# Mutations in a nanobody directed at a bacterial nucleotidyl transferase domain

The target was a bacterial polymerase nucleotidyl transferase domain-containing protein.

Target sequence: MDKKSNNIIKKEHLDVVERYVQKLRGEGLPIEGVYIFGSTATGKRNEWSDIDTCIISSSFGDDRLSNRVFLMKRVEGISDLIEPHPLSPEDFKDRYNPLVSEIKKWGVKVA

Starting nanobody, numbered sequentially along the chain: QVQLVETGGGSVQAGDSLTLSCAASERISSFSLMGWYRQVPGKEREPVAALNVPSGSTNYADSVEGRFTISRDNAKNTMYLRMSSLKPEDTAVYYCAALGQDRYGKYRFYWGQGTQVTVSS

Structure prediction before any mutation:
């Protein structure tokens, strides 16, 4: 993964994620935090590069697949560039989770 | 509202160094991200360097990596861009930017008014 461009967020990415968050909140999902993270080559070679978006919600239980499906279904009508990643607040405290480590090091809080 | 003010621009010769400063009206620790962008007339603003504020991690555009260094001084509420080995291609208006919360708690990008850097051959 080329990390040189990963943390340079553009306004259009922020706007897209804000619309997604508003949709989720409007459907009753409690959201404790939102981070944009990961490696995207936005504007370099493929405009379809993912916007890795971590959604932290106390409503996300242990069924990780159901959590992911819930989020994926709600990307429609917003942007198919969004790649959502559900975590509970308890998950976000886990220092041994490689995803959490990446988000804490490179992730940008946007909500 | 957040205000950002750039200083330190000017005219220099190729190979020289120059340091830009960005003074923030709020504590730097309150931002999610700070960074430097630049714009050549007739072109879009392009990212130059970014600082992940909570983690301290930095990223640079390929064209400046190894020559430019982003840093901060929390006590002075100031972010810096140290530019060394300057090239004529670095001539641009440089903007500092920050991602932080507005008075309603919503995340927004804030921009300074820009400072001109001119590099002569």
């Amino acid at each position: 993964m080329d990390k040189k461009s990963n943390n340079i967020i553009k306004k259009e990415h922020l706007d897209v994620v804000e619309r997604y968050v508003q949709k989720l909140r409007g459907e009753g999902l409690p959201i404790e935090g939102v981070y944009i993270f990961g490696s995207t080559a936005t504007g370099k070679r493929n405009e379809w590069s993912d916007i890795d978006t971590c959604i932290i919600s106390s409503s996300f239980g242990d069924d990780r697949l159901s959590n992911r499906v819930f989020l994926m279904k709600r990307v429609e009508g917003i942007s198919d560039l969004i790649e959502p990643h559900p975590l509970s607040p308890e998950d976000f405290k886990d220092r041994y989770n490689p995803l959490v480590s990446e988000i804490k090091k490179w992730g940008v809080k946007v909500a | 509202q957040v205000q950002l003010v750039e200083t330190g621009g000017g005219s220099v010769q190729a190979g020289d160094s120059l340091t830009l400063s960005c003074a923030a009206s709020e504590r730097i620790s309150s931002f999610s991200l700070m960074g430097w962008y630049r714009q050549v007339p007739g072109k879009e603003r392009e990212p130059v360097a970014a600082l992940n504020v909570p983690s301290g991690s930095t990223n640079y555009a390929d064209s400046v990596e190894g020559r430019f260094t982003i840093s901060r001084d929390n006590a002075k509420n100031t972010m810096y861009l140290r530019m060394s080995s300057l090239k004529p291609e670095d001539t641009a208006v440089y903007y500092c930017a920050a991602l932080g919360q507005d008075r309603y708690g919503k995340y927004r990008f804030y921009w300074g008014q820009g400072t001109q850097v001119t590099v002569s051959s």

All structures and effects below were computed rather than measured, and real binding may differ.

(1) The first mutant combined S57Q and N59D in CDR2 with F109D in CDR3. S57 had hydrogen-bonded to the backbone of target K105 and rested on W106, N59 had grazed target S5, N7, I8 and W106, and F109 had packed against target I9, K11 and L14. The mutant was predicted to bind far more weakly than the starting design and had no reliable pose. Placing carboxylates beside hydrophobic side chains was a plausible cause, although the mutations could not be separated.

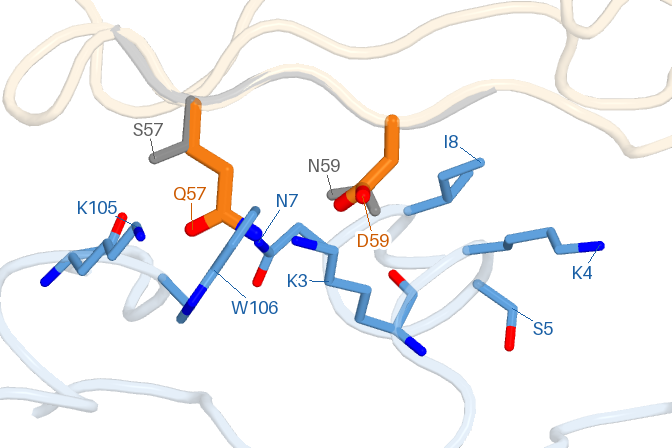
N59D and S57Q overlaid on the earlier pose near target I8, K105 and W106, with old side chains gray, new ones orange and target residues blue. Each close-up shows one of several predicted models, with close polar atoms joined by dashes; the text counts only contacts that most of the models share.

(2) F109D was next combined with S57I and Y107H, again on the starting design. Besides the contacts of S57 and F109, this affected CDR3 residue Y107, which had lain against target strand residues K109, V110 and A111. Computed binding went down sharply, and the binder could not be placed with confidence. Making both CDR3 aromatic positions more polar may have removed too much hydrophobic packing.

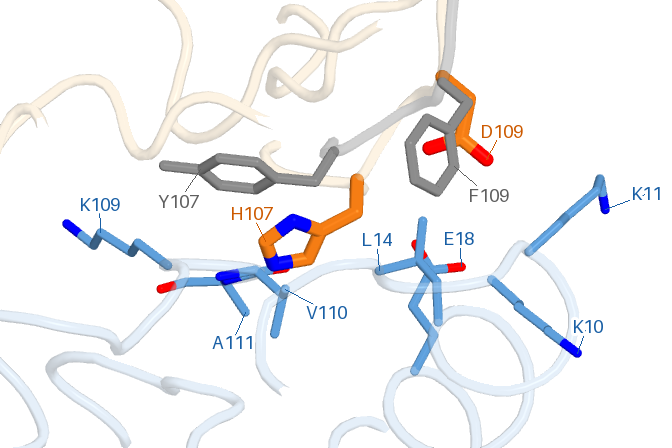
Y107H and F109D overlaid on the earlier pose near target K11, L14, K109, V110 and A111.

(3) S32W replaced a CDR1 serine that touched target K109 and hydrogen-bonded to its backbone. The predicted effect was strongly negative, with no dependable pose. Tryptophan lacks the hydroxyl and was probably too large for a site so close to the target main chain.

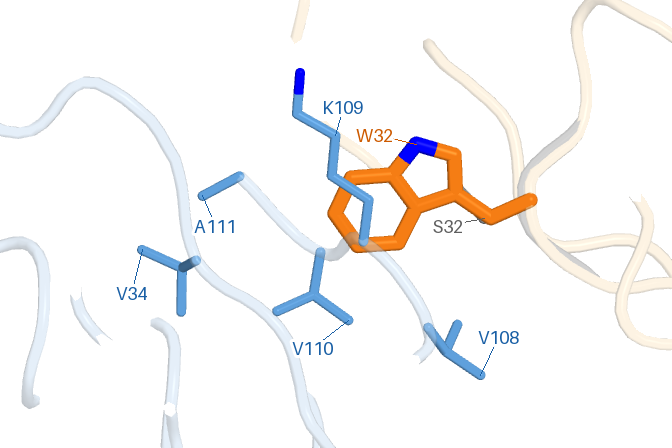
S32W overlaid on the earlier pose beside target V108, K109 and V110.

(4) N59D was tested alone, altering the residue that lightly touched target S5, N7, I8 and W106. It was predicted to bind more weakly, and its pose was uncertain. Because aspartate and asparagine are nearly the same size, the likely cause was the added charge near target I8 and W106, or the loss of the amide's hydrogen-bond donor.

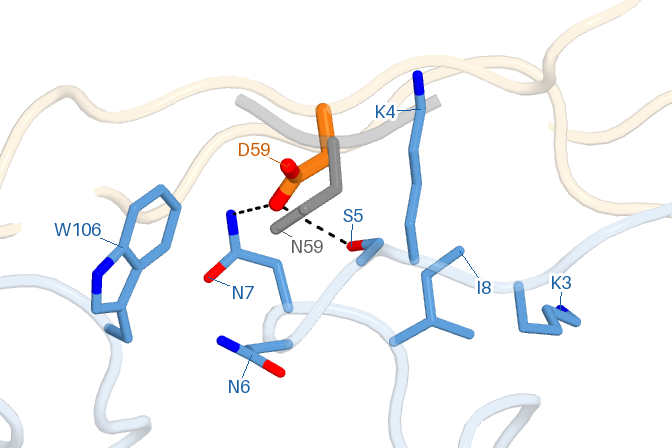
N59D near target S5, N7, I8 and W106.

(5) A50W enlarged a CDR2 residue resting on target I8, while F109M replaced the ring that contacted target I9, K11 and L14. Computed binding was essentially unchanged, and the starting design remained the current lead. The pose shifted: W50 still met target I8, M109 only brushed I9, and framework Y37 lost its hydrogen bond to the I9 backbone. The larger surface of W50 may have offset these losses.

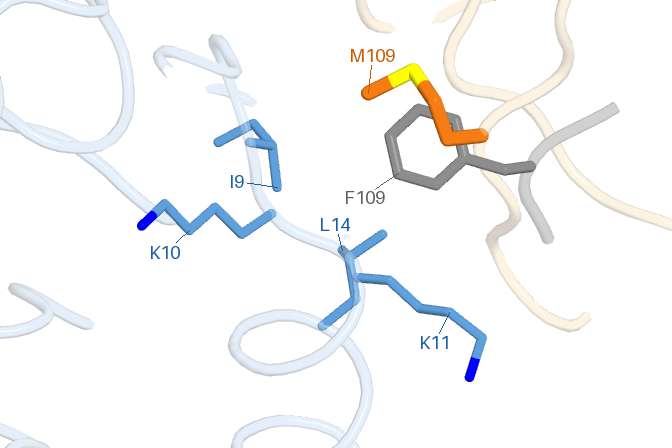
F109M near target I9, K10, K11 and L14.

(6) L33W changed a CDR1 leucine that had packed against target V108. Computed binding went down, and no reliable arrangement emerged. The rigid indole may not have fitted between target V108 and the loop carrying I9.

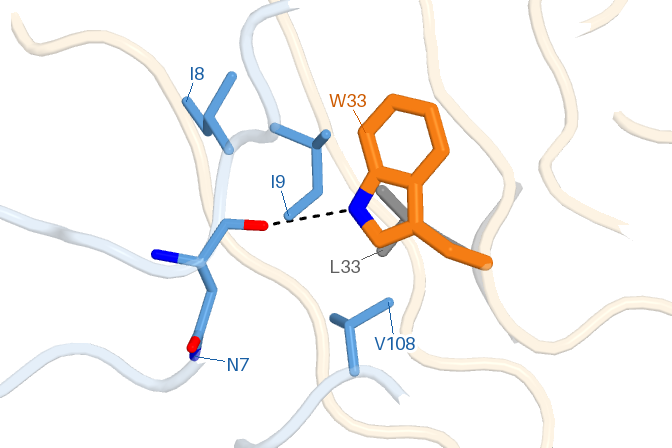
L33W near target N7, I8, I9 and V108.

(7) L33Q was paired with S55Q in CDR2. L33 had contacted target V108, and S55 had touched target K105 and hydrogen-bonded to its backbone. This mutant was predicted to bind more tightly and became the current lead.

Q33 kept the V108 contact, added packing on target I9, and hydrogen-bonded to the backbone of target N7 and I9. Q55 stayed against target K105 but now bonded to the backbone of K104 and G107. Elsewhere, binder L99 gained contact with target I9, and binder N52 lost its bond to target G107. Glutamine's reach and polar tip probably suited the exposed main chain, although neither mutation could be credited individually.

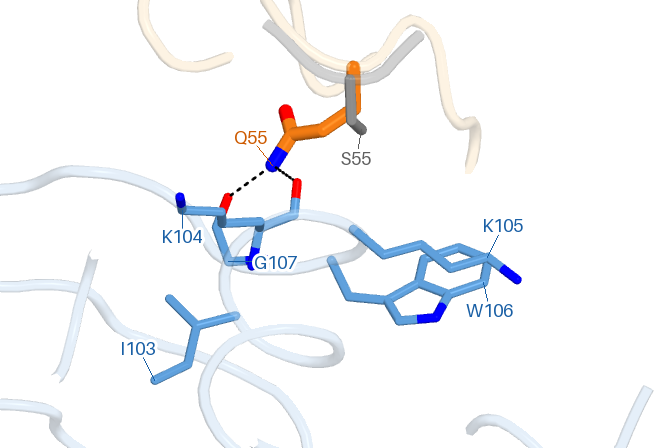
S55Q beside target K104, K105, W106 and G107.

(8) S57I and Y107N were introduced into the new lead, in which S57 rested on target W106 and Y107 on target K109, V110 and A111. The predicted effect was negative and large, and the pose became unreliable. Asparagine offered little of tyrosine's packing surface, and isoleucine removed a hydroxyl near the target backbone. Either could have been responsible.

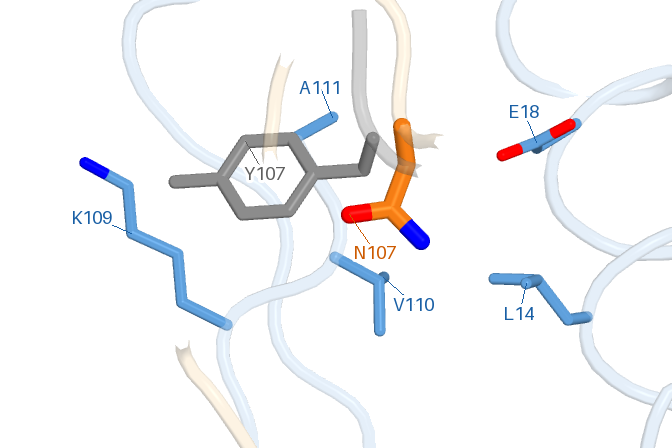
Y107N near target L14, K109, V110 and A111.

(9) L99V shortened a CDR3 residue that contacted target I9 and L14. Computed binding went up, and the mutation was carried forward. V99 kept the I9 contact but no longer reached L14, so the contacts alone did not explain the gain. The compact, β-branched side chain may have fitted better or steadied the base of CDR3.

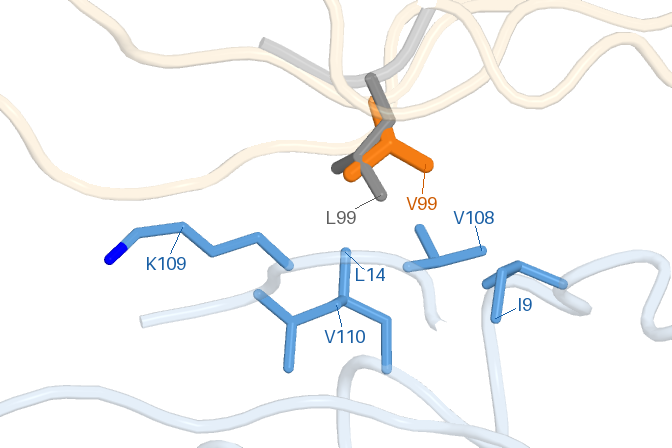
L99V near target I9, L14 and V108.

(10) Y107V removed the ring lying along target K109, V110 and A111. The mutant was predicted to bind more weakly than the current lead. V107 touched target L14 and V110 but lost K109 and A111, suggesting that a small hydrophobic group could not cover the strand as tyrosine did.

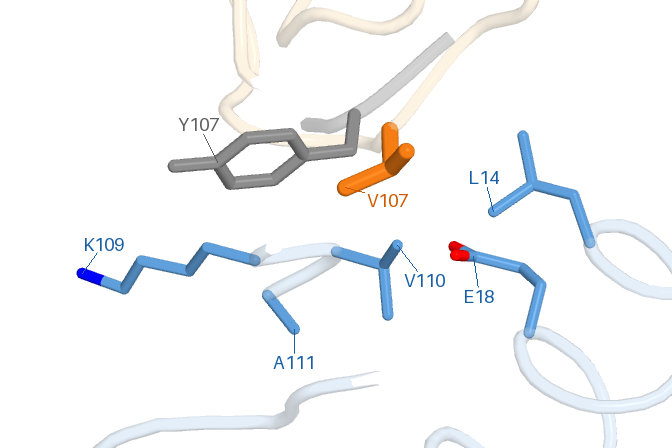
Y107V near target L14, K109, V110 and A111.

(11) Y107G and F109L changed both CDR3 aromatics, the first packed on target K109, V110 and A111 and the second on target I9, K11 and L14. Computed binding went down steeply. G107 formed a main-chain hydrogen bond with target V110, and binder Q101 gained contact with target A111, but L109 touched only target K11. The new interactions apparently did not compensate for the lost ring packing, and glycine may also have loosened the loop.

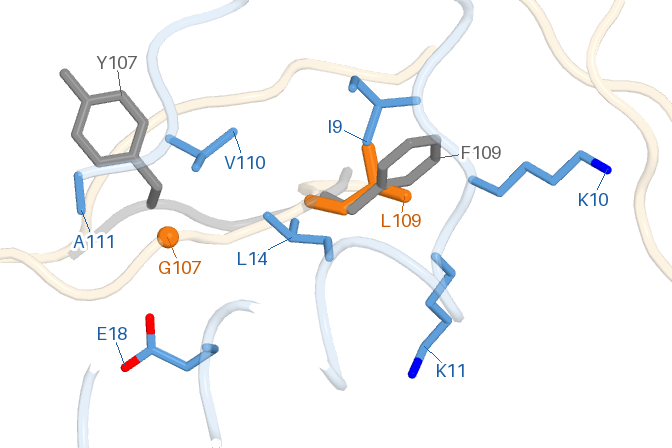
Y107G and F109L near target I9, K11, L14, V110 and A111.

(12) N52L replaced a CDR2 residue hydrogen-bonded to the backbone of target W106, and Y107I replaced the tyrosine on target K109, V110 and A111. Together they had a strongly negative predicted effect. L52 packed against target W106 and V108 without a hydrogen bond, and I107 contacted target L14, V110 and A111. Binder Q33 also lost its bond to target N7 and its contact with V108. Added hydrophobic contact seemed a poor exchange for the backbone bonds and the ring.

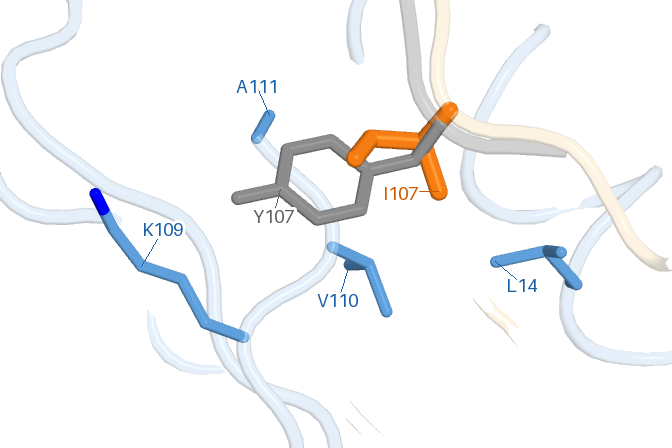
Y107I near target L14, K109, V110 and A111.

(13) A50F enlarged the alanine on target I8, and Y107S shortened the residue covering target K109, V110 and A111. The mutant was predicted to bind much more weakly and lacked a trustworthy pose. Since tryptophan had been tolerated at position 50 in another combination, loss of the tyrosine was the likelier cause, though this was not isolated.

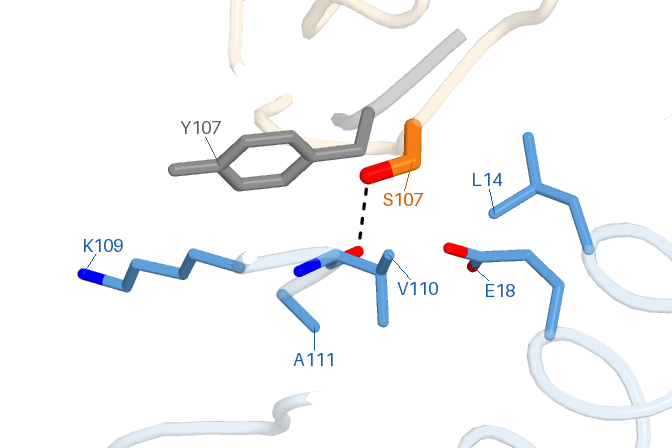
Y107S near target K109, V110 and A111.

(14) S32R put a long, charged side chain in place of the serine that touched target K109 and bonded to its backbone. Computed binding went down by a wide margin. R32 still touched K109 but made no hydrogen bond to it. Binder S57 lost its bond to target K105, and binder Y107 lost contact with target K109. Arginine's bulk, perhaps with repulsion from the lysine, probably disturbed the fit.

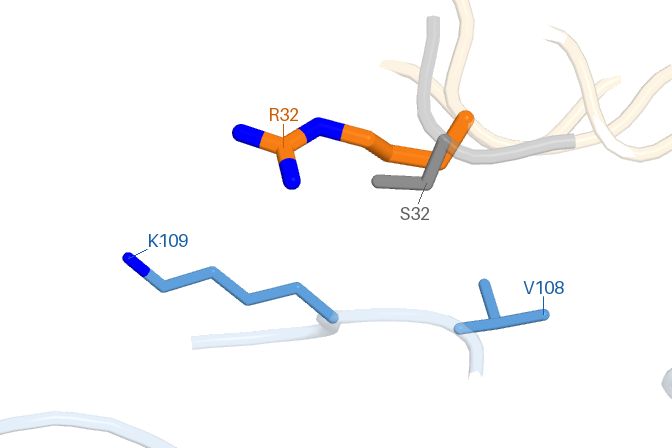
S32R beside target V108 and K109.

(15) S32T added a methyl group to the same serine at target K109. The predicted effect was again strongly negative. T32 kept both interactions with K109 and also touched target V108, while the hydrogen bond to target G107 passed from binder Q55 to N52. These contacts did not account for so large a loss, but all three replacements at position 32 were consistent with a tight limit on size.

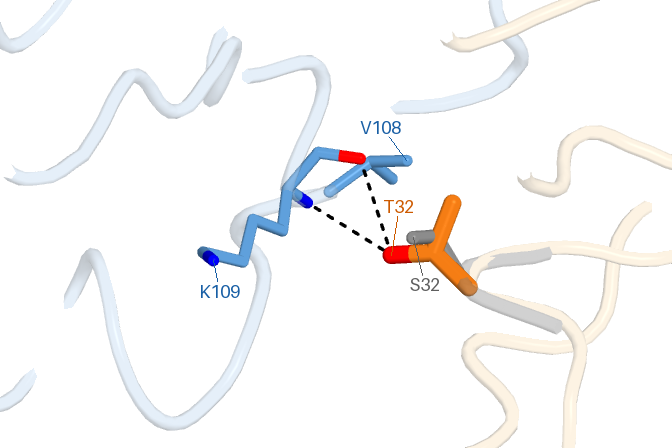
S32T beside target V108 and K109.

(16) N52T, V99A and Y107F were combined. N52 had bonded to the backbone of target W106, V99 had touched target I9, and Y107 had covered target K109, V110 and A111. The mutant was predicted to bind far more weakly, with no well-defined pose. Each mutation trimmed an interface side chain, and the losses may have accumulated. The role of the tyrosine hydroxyl therefore remained unresolved.

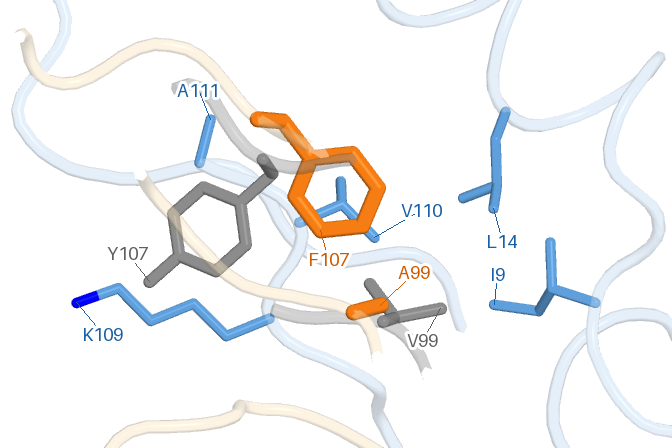
Y107F and V99A near target I9, L14, K109, V110 and A111.

(17) Q55A, S57T and T58I altered CDR2. Q55 had touched target K105 and bonded to the backbone of K104 and G107. S57 had bonded to the backbone of target K105 and rested on W106, which T58 only grazed. Computed binding went up, and this mutant became the current lead.

A55 kept only the K105 packing. T57 retained the hydrogen bond and packed on both K105 and W106, while I58 remained peripheral. Binder N52 regained its bond to target G107, binder F109 added contact with target K10, and binder Q33 lost its bond to target N7. Threonine may have helped by keeping a hydroxyl while adding nonpolar surface, but no mutation was isolated. The Q55 hydrogen bonds appeared dispensable in this setting.

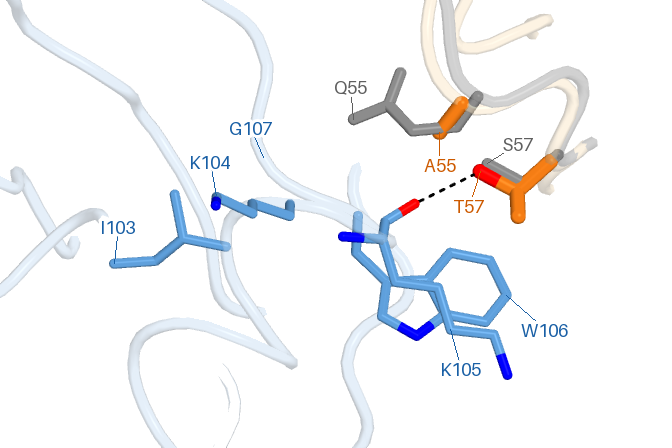
Q55A and S57T beside target K104, K105, W106 and G107.

(18) S32N and Q33Y in CDR1 were combined with Q101E in CDR3. S32 had bonded to the backbone of target K109, Q33 had bonded to that of target I9 while packing on I9 and V108, and Q101 had no persistent target contact. The predicted effect was strongly negative, and the binder's placement was uncertain. The result agreed with earlier signs of crowding at positions 32 and 33, although the new charge could also have contributed.

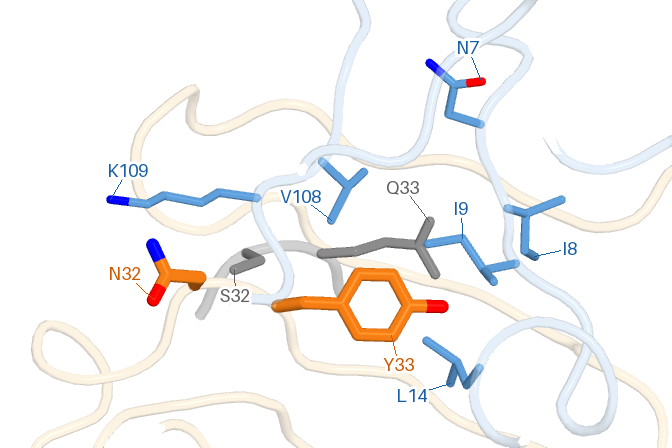
Q33Y and S32N near target I9, V108 and K109.

(19) A55L enlarged the residue touching target K105, and Y107D replaced the ring on target K109, V110 and A111. Computed binding went down sharply, leaving no credible pose. A short carboxylate was probably ill suited to this largely nonpolar patch, even with a lysine nearby. The effect of A55L could not be judged separately.

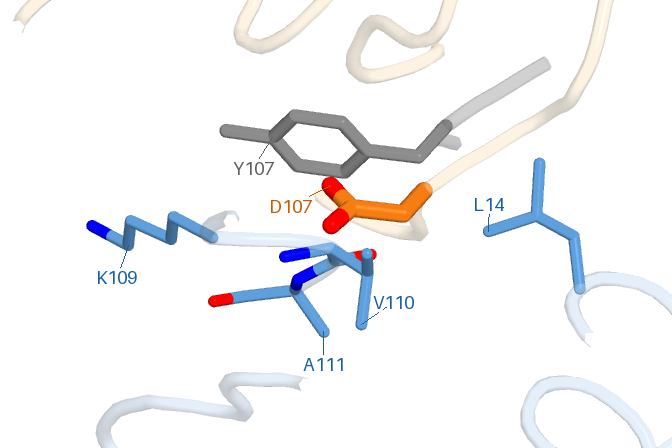
Y107D near target L14, K109, V110 and A111.

The best design was mutant 17, which carried L33Q, S55A, S57T, T58I and L99V relative to the start. It was predicted to bind far more tightly than the starting nanobody, with moderate confidence in the modelled interface.

Final sequence: QVQLVETGGGSVQAGDSLTLSCAASERISSFSQMGWYRQVPGKEREPVAALNVPAGTINYADSVEGRFTISRDNAKNTMYLRMSSLKPEDTAVYYCAAVGQDRYGKYRFYWGQGTQVTVSS

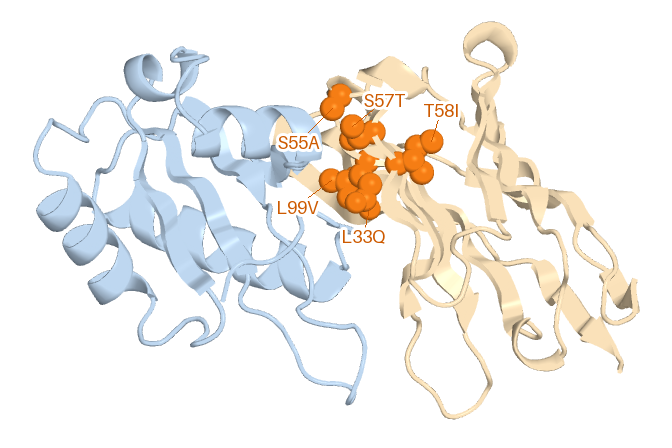
The final complex, with the target pale blue, the binder pale orange and the side chains that differ from the start shown as orange spheres.

Overall, the predictions favored compact polar side chains facing the target's exposed backbone. Binder S32 bonded to target K109, Q33 and Y37 to target I9, N52 to target W106 and G107, and T57 to target K105. Around these bonds, binder Y37, P47, A50 and N59 packed on target I8, V99 suited the site beside target I9, and alanine sufficed at position 55 against target K105. The predictions also favored keeping two CDR3 aromatics: Y107 along target K109, V110 and A111, and F109 against target I9, K10, K11 and L14. Binder K106 contacted target E18 and binder E44 lay near the like-charged target E12, but neither was mutated.

The predictions disfavored enlarging S32, placing aromatic bulk at position 33, and putting aspartate at position 59. Every mutant that replaced Y107 or carried F109D also had weaker computed binding, although among those changes only Y107V was tested alone.